The target is a Bet v I/Major latex protein domain-containing protein from Fabaceae, possibly a single domain of it: MVLKGKVITELEIRSPAAKFFNAYARQLHNLPNIVDNVHEGQLHEGDWHGIGSVKSWTFTTEGKVTTYKESIEAIDDEKKSVSFNIFDGDVGEDYKNFKLHLHLIDKEEGGAITVWTIEYEKLNEDTKPPYRFLDIINLATKDIDAHALKA

The starting design is a 71-residue minibinder: DDDYDDYNTKIRFEIENEDNVIPLFKAEDGDDDEDDEGLRLALLYIKSLKKKGAKFKVAAEDGYYVIYVKD

Computed backbone of the complex, before any changes:
């Protein structure tokens, strides 16, 4: 029985990889201020940017609200990568495991590529694909890029 | 339609059954494989793109169904 899935989305951005990474992964507390569809972030345990920290998020796409918790599994400034475990809330109702990874690659001609990976295991075959996360990733990437360019 | 420079989004779904690559490219064979999550995701995503009138191209690369989307 196949309940596991993996989706990789690559989005081109105008910012250098380092600027985007710093504006996102090293300023997670700021996401509600720079991403229109992210409404609230709350730190529950640890440091905002520390491995094992726990925070909760609320976002809206297409009129639907999604709330969940996340913890940082890994973060690497040199590789421009960050990995999250996502759980509880709406995600915990549908998925046994849910991971989100980001890494960035500078382009030779300028700008960068954001590579977002979602890995998940559904609780049952009726669970819908994580399209809401693909939607928020697309929206957030545009807003974070615009913010990073101003910095 | 051969200029990928205009395609700024690339979405990949992991192939669970290599035999499904042919049905995805033909699009009209009508066979879903509900044991291949990646195929189901790719087909639903393509349906959504068609509904929105988005320009896209489909490929199979390195164990993934790949959809290139024009912004």
């Amino acid at each position: 029985m196949v309940l596991k899935g993996k989706v990789i989305t690559e989005l081109e951005i105008r910012s250098p990889a380092a600027k985007f990474f710093n504006a996102y992964a090293r300023q997670l507390h700021n996401l509600p201020n720079i991403v229109d569809n992210v409404h609230e972030g709350q730190l529950h345990e640890g440091d905002w940017h520390g491995i094992g920290s726990v925070k909760s998020w609320t976002f809206t796409t297409e009129g639907k609200v999604t709330t969940y918790k996340e913890s940082i599994e890994a973060i690497d400034d040199e590789k421009k990568s960050v990995s999250f475990n996502i759980f509880d809330g709406d995600v915990g109702e549908d998925y046994k495991n849910f991971k989100l990874h980001l890494h960035l690659i500078d382009k030779e001609e300028g700008g960068a590529i954001t590579v977002w990976t979602i890995e998940y295991e559904k609780l049952n075959e009726d669970t819908k694909p994580p399209y809401r996360f693909l939607d928020i990733i697309n929206l957030a990437t545009k807003d974070i890029d615009a913010h990073a360019l101003k910095a | 339609d051969d200029d990928y420079d205009d395609y700024n989004t690339k979405i990949r779904f992991e192939i669970e059954n290599e035999d499904n690559v042919i049905p995805l490219f033909k699009a009209e064979d009508g066979d879903d494989d509900e044991d291949d999550e990646g195929l189901r995701l790719a087909l639903l995503y393509i349906k959504s793109l068609k509904k929105k009138g988005a320009k896209f191209k489909v490929a199979a690369e390195d164990g993934y169904y790949v959809i290139y989307v024009k912004d």

The binder's first strand pairs through backbone hydrogen bonds with the target strand running from Lys6 to Glu12. The binder's second helix lies against a neighboring patch formed by the target's Tyr120, Lys122, Pro129 and Tyr131. Every structure and outcome here is a computer prediction, with no binding measured. Each trial is compared with the working design, the best one so far.

Q: What happens with phenylalanine in place of the binder's Ile11?

A: The design ranks lower, and Ile11 stays. On the first strand, isoleucine only grazes the target's Val7, Ile8 and Thr9. With phenylalanine, the complex cannot be modelled reliably, so the new contacts are unknown. An aromatic ring may be too bulky for this spot.

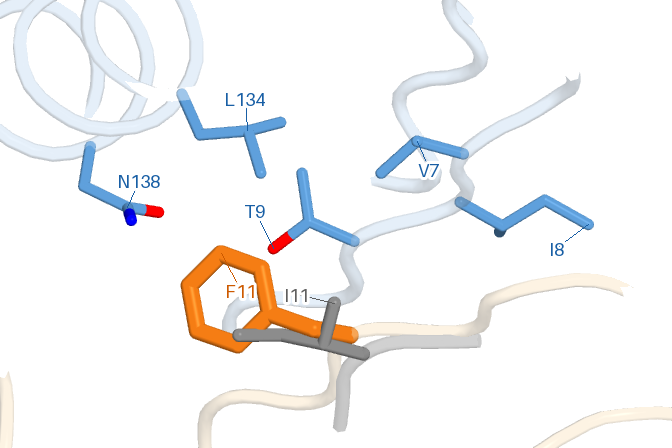
Phenylalanine in place of binder Ile11 near target Val7, Ile8, Thr9, Leu134 and Asn138, with the old side chain gray, the new one orange and target residues blue. Dashes in these pictures mark polar contacts in a single prediction; a bond that most other predictions lack is treated as absent in the text.

Q: How does arginine fare in place of the binder's Leu41?

A: It comes out behind in the prediction and is dropped. From the second helix, leucine rests against the target's Pro129 and Tyr131, and its backbone hydrogen-bonds to Tyr131. Arginine leaves the binder's placement uncertain, perhaps because a long, charged side chain fits poorly against these rings.

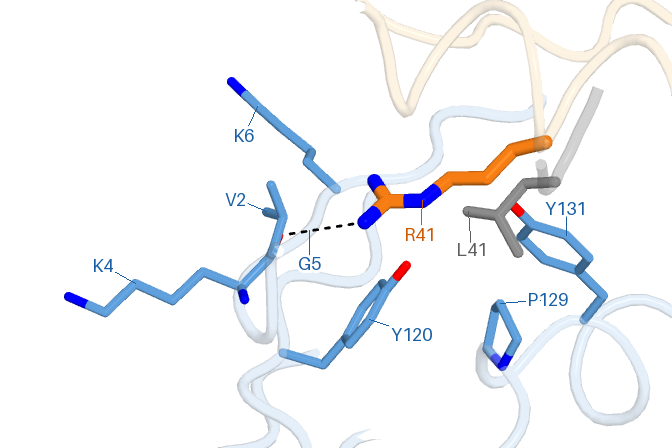
Arginine in place of binder Leu41, with target residues including Tyr120, Pro129 and Tyr131.

Q: What about arginine in place of the binder's Glu37, together with isoleucine in place of Leu41?

A: The pair ranks worse, and neither mutation is kept. Glu37, also on the second helix, hydrogen-bonds to the target's Tyr120 and forms a salt bridge with Lys122. No dependable model of the new complex emerges. Arginine could repel that lysine, and isoleucine's branching near the backbone suits a helix less well than leucine, but their effects cannot be separated.

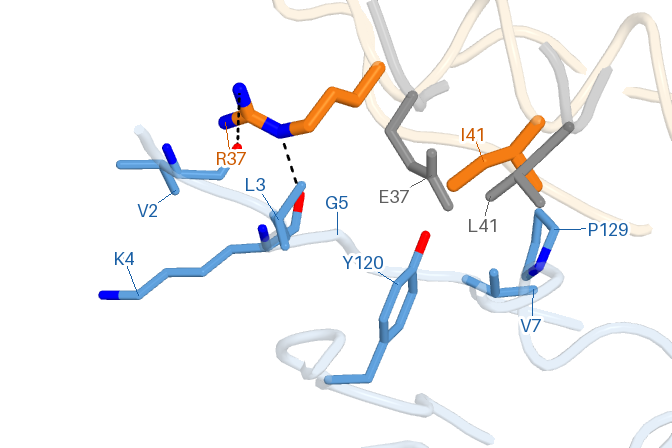
Arginine in place of binder Glu37 and isoleucine in place of Leu41, with target residues including Val2, Val7, Tyr120 and Pro129.

Q: What does tyrosine do in place of the binder's Leu41?

A: It is predicted to destabilize the complex, so leucine remains. Leucine's fit against the target's Pro129 and Tyr131 gives way to an unresolved arrangement. Tyrosine and arginine differ in chemistry but are both larger than leucine, which suggests limited room.

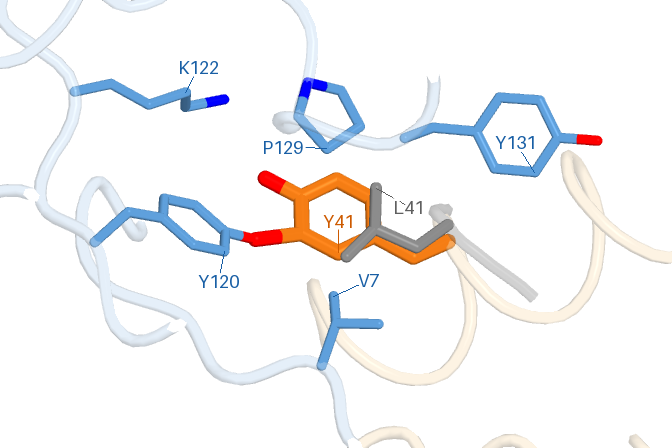
Tyrosine in place of binder Leu41, with target Val7, Tyr120, Lys122, Pro129 and Tyr131.

Q: How does the binder do with phenylalanine in place of Lys10 and aspartate in place of Glu37?

A: It ranks lower, and both mutations are discarded. Lys10 pairs backbone to backbone with the target's Glu10 and lies against it, while Glu37 reaches the target's Tyr120 and Lys122. The variant has no trustworthy docked structure. Phenylalanine removes a positive charge beside an acid, and the shorter aspartate may fall short of its partners; either could be responsible.

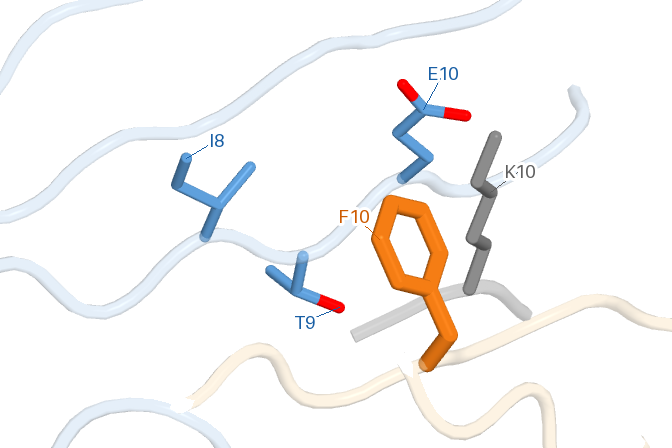
Phenylalanine in place of binder Lys10, with target Ile8, Thr9 and Glu10.

Q: What follows from histidine in place of the binder's Asn8 and asparagine in place of Tyr45?

A: This variant falls behind in the prediction, leaving the working design unchanged. Asn8 pairs with the backbone of the target's Glu12, and Tyr45 on the second helix leans on the target's Tyr131. The new contacts are too uncertain to read. Losing the aromatic contact might matter, but the strand mutation could equally be the cause.

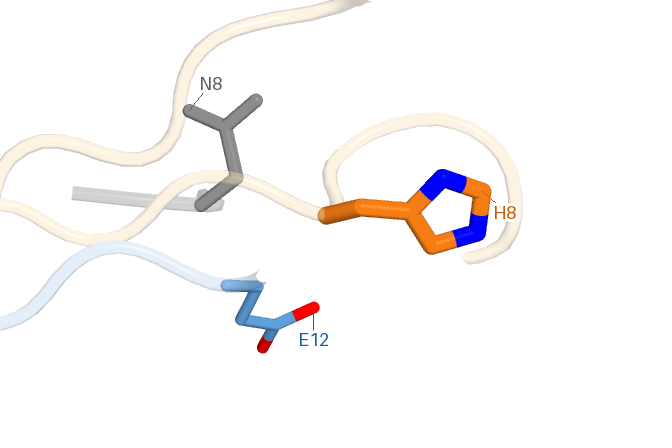
Histidine in place of binder Asn8, beside target Glu12.

Q: What is the effect of threonine in place of the binder's Ile11?

A: The design ranks far higher and becomes the working design. Where isoleucine made only glancing contact, threonine hydrogen-bonds to the target's Thr9 and nestles against both it and Leu134. Threonine keeps the branched shape that suits a strand but is smaller and carries a hydroxyl, which plausibly explains the gain.

The binder's Phe13 also reaches target Leu134, and Glu37 settles against target Lys122 and Pro129. Meanwhile, the binder's Thr9 loses its hold on target Leu11, and Leu41 loses its backbone hydrogen bond to target Tyr131.

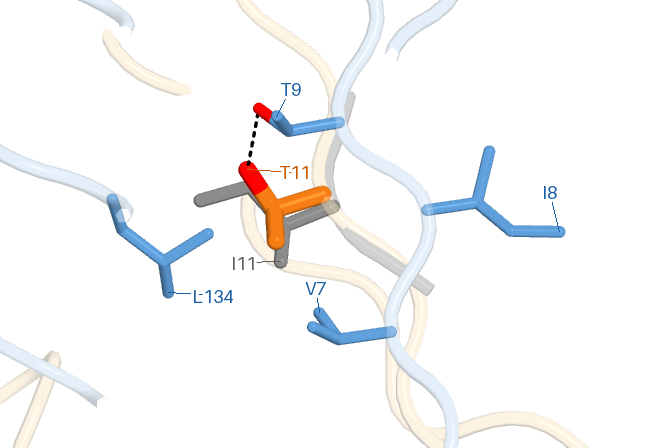
Threonine in place of binder Ile11, with target Val7, Ile8, Thr9 and Leu134.

Q: What about isoleucine in place of the binder's Thr9, along with asparagine in place of Glu16?

A: Together they rank better, and both are carried forward. The binder's Thr9 only brushes the target, whereas isoleucine sits against the target's Leu11. In the loop after the strand, Glu16 has no lasting contact, and asparagine just skims target Val2. The hydrophobic contact is the likelier contributor, though neither mutation is tested alone.

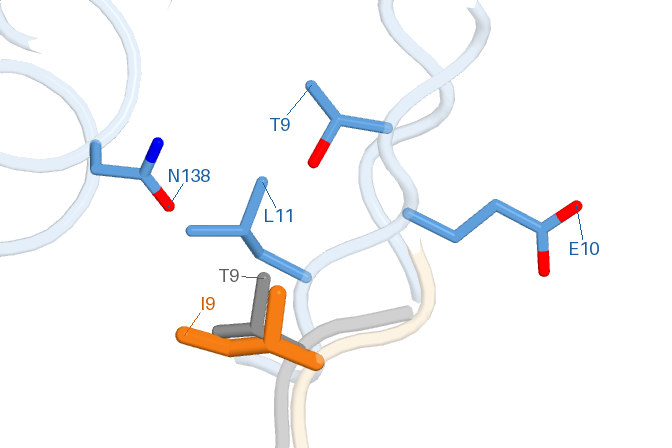
Isoleucine in place of binder Thr9, with target Thr9, Glu10, Leu11 and Asn138.

Q: How does asparagine fare in place of the binder's Lys10?

A: It ranks far worse, so lysine stays. Lys10 shares backbone hydrogen bonding with the target's Glu10, and without it the binder cannot be placed with any certainty. Asparagine could make the same backbone bond, so that contact alone does not explain the drop. Like the earlier phenylalanine, it removes a long, positive side chain that may suit the acidic neighbor.

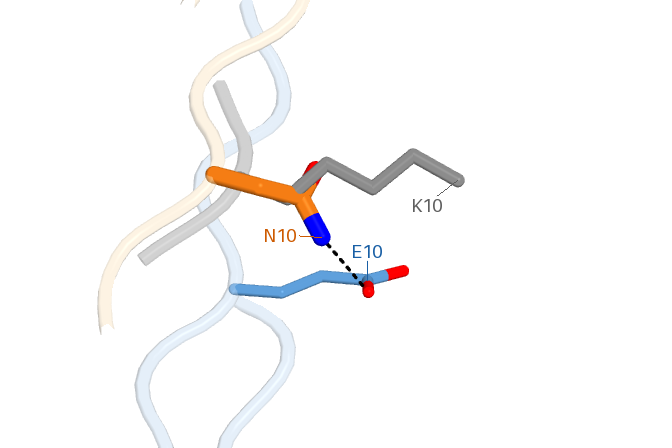
Asparagine in place of binder Lys10, beside target Glu10.

Q: What does glutamate do in place of the binder's Arg40?

A: The ranking hardly moves, and Arg40 is retained. This helix arginine sits near the like charge of the target's Lys122 but hydrogen-bonds to the backbone of target Glu125. Glutamate gives up both and touches target Pro129. Elsewhere, the binder's Glu14 regains a backbone bond to target Lys6, while Lys52 loses a salt bridge to target Asp135. Gains and losses may simply cancel.

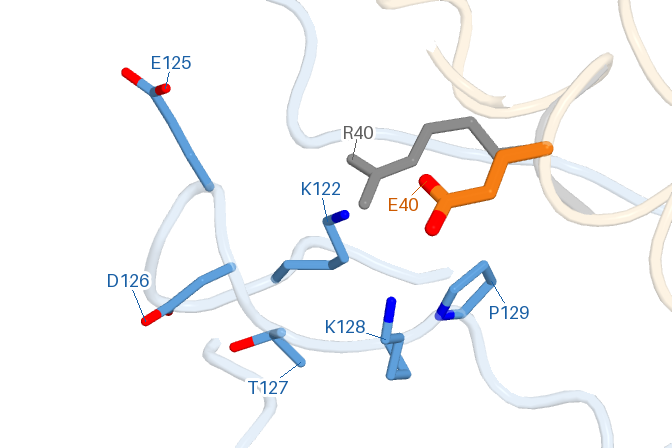
Glutamate in place of binder Arg40, with target Lys122 and the loop from Glu125 to Pro129.

Q: What happens with glutamate in place of the binder's Asp31?

A: The design ranks about level, and the mutation is not adopted. Neither acid, on the binder's first helix, keeps any contact with the target. Some contacts shift elsewhere, but a conservative change away from the interface would be expected to matter little.

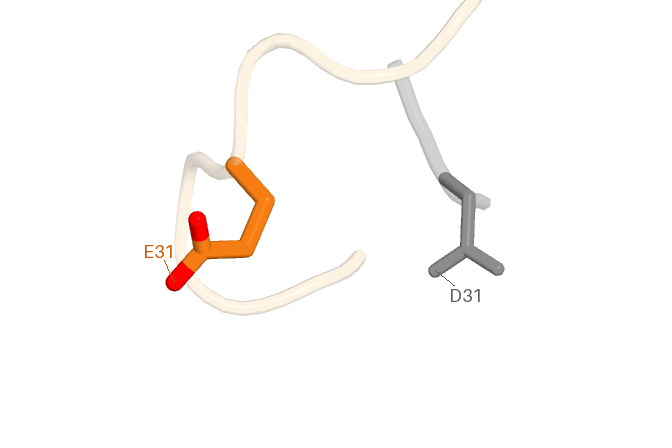
Glutamate in place of binder Asp31, with the old binder overlaid on the new pose and no target residue near enough to draw.

Q: And isoleucine in place of the binder's Glu34?

A: The prediction is much the same, so Glu34 remains. This loop glutamate lies near the target's Glu125, another negative charge. Isoleucine removes that pairing but finds no partner of its own. Any repulsion is probably weak, as is common between charges exposed to water.

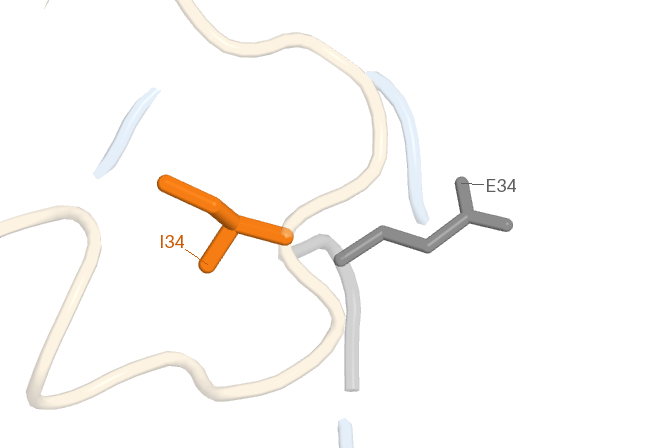
Isoleucine in place of binder Glu34, with the old binder superimposed on the new pose and no target residue close enough to show.

Q: How does the binder do with valine in place of Ile9 and leucine in place of Glu14?

A: It comes out far behind in the prediction, and both mutations are rejected. On the first strand, Ile9 meets the target's Leu11 and Glu14 lies along the target's Lys6. The variant yields no credible complex. Valine shortens a hydrophobic contact and leucine removes a negative charge beside a lysine, but this trial cannot say which matters more.

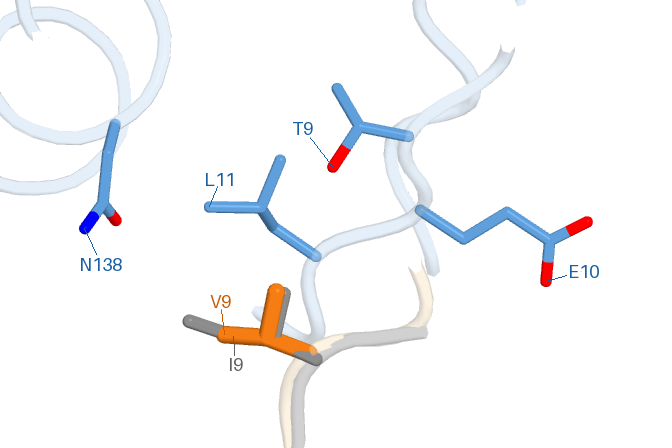
Valine in place of binder Ile9, with target Thr9, Glu10, Leu11 and Asn138.

Q: What is the effect of glutamate in place of the binder's Ser48?

A: The design ranks neither clearly higher nor lower, and serine stays. From the second helix, Ser48 touches and hydrogen-bonds to the target's Tyr131. Glutamate keeps the touch, loses the bond and approaches the like charge of target Glu62. That hydrogen bond therefore seems dispensable.

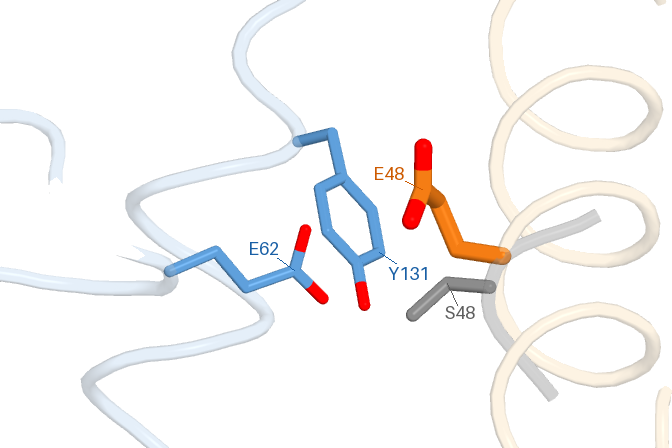
Glutamate in place of binder Ser48, with target Glu62 and Tyr131.

Q: What about methionine in place of the binder's Asp35?

A: The predicted stability is essentially unchanged, and the mutation is set aside. Asp35, in a loop, hydrogen-bonds to the backbone of the target's Met1, while methionine makes no persistent contact. Chain ends are often mobile, so a bond there may be worth little.

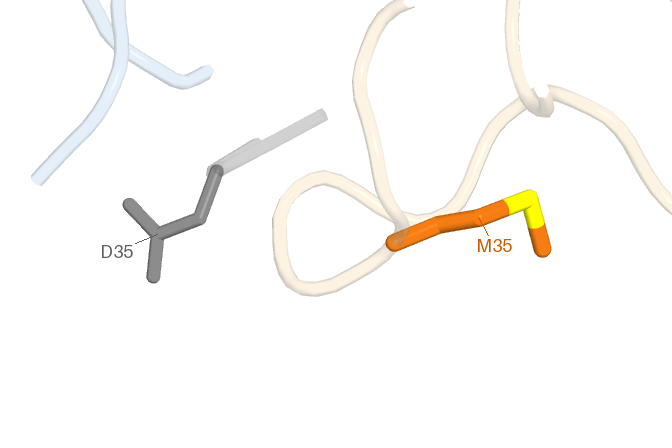
Methionine in place of binder Asp35, with the old binder laid over the new pose and no target residue within drawing range.

Q: How does alanine fare in place of the binder's Leu41?

A: It is predicted to stabilize the complex and joins the working design. By now leucine contacts the target's Val7, Pro129, Pro130, Tyr131 and Leu134; alanine keeps only Pro129. However, the binder's Arg40 gains hydrogen bonds to the backbone of target Asp126 and Thr127. A small, helix-friendly residue may let the helix settle against this loop, consistent with the lower ranks of arginine and tyrosine at position 41. Other shifts, such as Glu14 regaining its backbone bond to target Lys6, also occur in neutral trials and explain little.

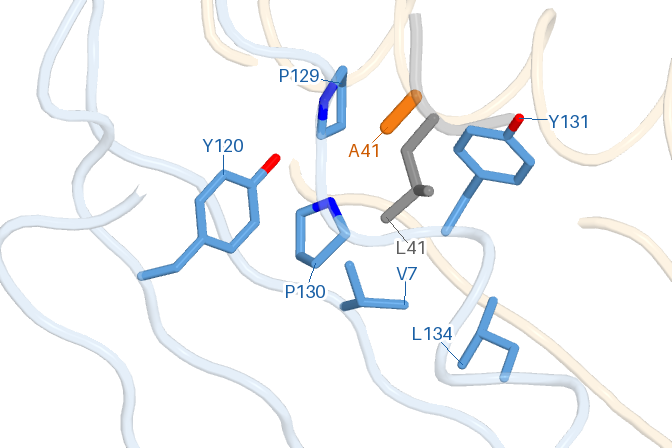
Alanine in place of binder Leu41, with target Val7, Tyr120, Pro129, Pro130, Tyr131 and Leu134.

The best design overall carries Ile9, Thr11, Asn16 and Ala41. It ranks far higher than the start, and its interface is modelled with confidence: DDDYDDYNIKTRFEINNEDNVIPLFKAEDGDDDEDDEGLRAALLYIKSLKKKGAKFKVAAEDGYYVIYVKD

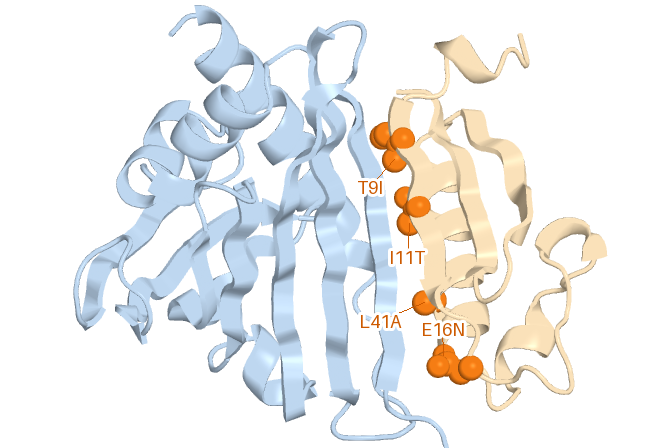
The whole final complex, with the target pale blue, the binder pale orange and side chains that differ from the start as orange spheres.

For this target, the predictions favor a binder strand whose positions 8, 10, 12 and 14 pair with the backbone of target Glu12, Glu10, Ile8 and Lys6. The clearest preference is a small hydroxyl-bearing residue, threonine, at binder position 11, facing target Thr9. Lysine is favored at position 10, and Arg12 supplies a salt bridge to target Glu10. Hydrophobic Ile9 meets target Leu11, and Phe13 meets target Val7 and Leu134. Ile9 and Glu14 look worth keeping, though the evidence comes from paired mutations.

On the binder's second helix, the predictions favor alanine at position 41, against target Pro129, with Leu44 and Tyr45 covering the nearby hydrophobic surface. Glu37 complements target Tyr120 and Lys122, although it too is only changed in pairs. The predictions count against bulky side chains at binder positions 11 and 41 and against asparagine at 10, while the mutations tried at 31, 34, 35, 40 and 48 make little difference.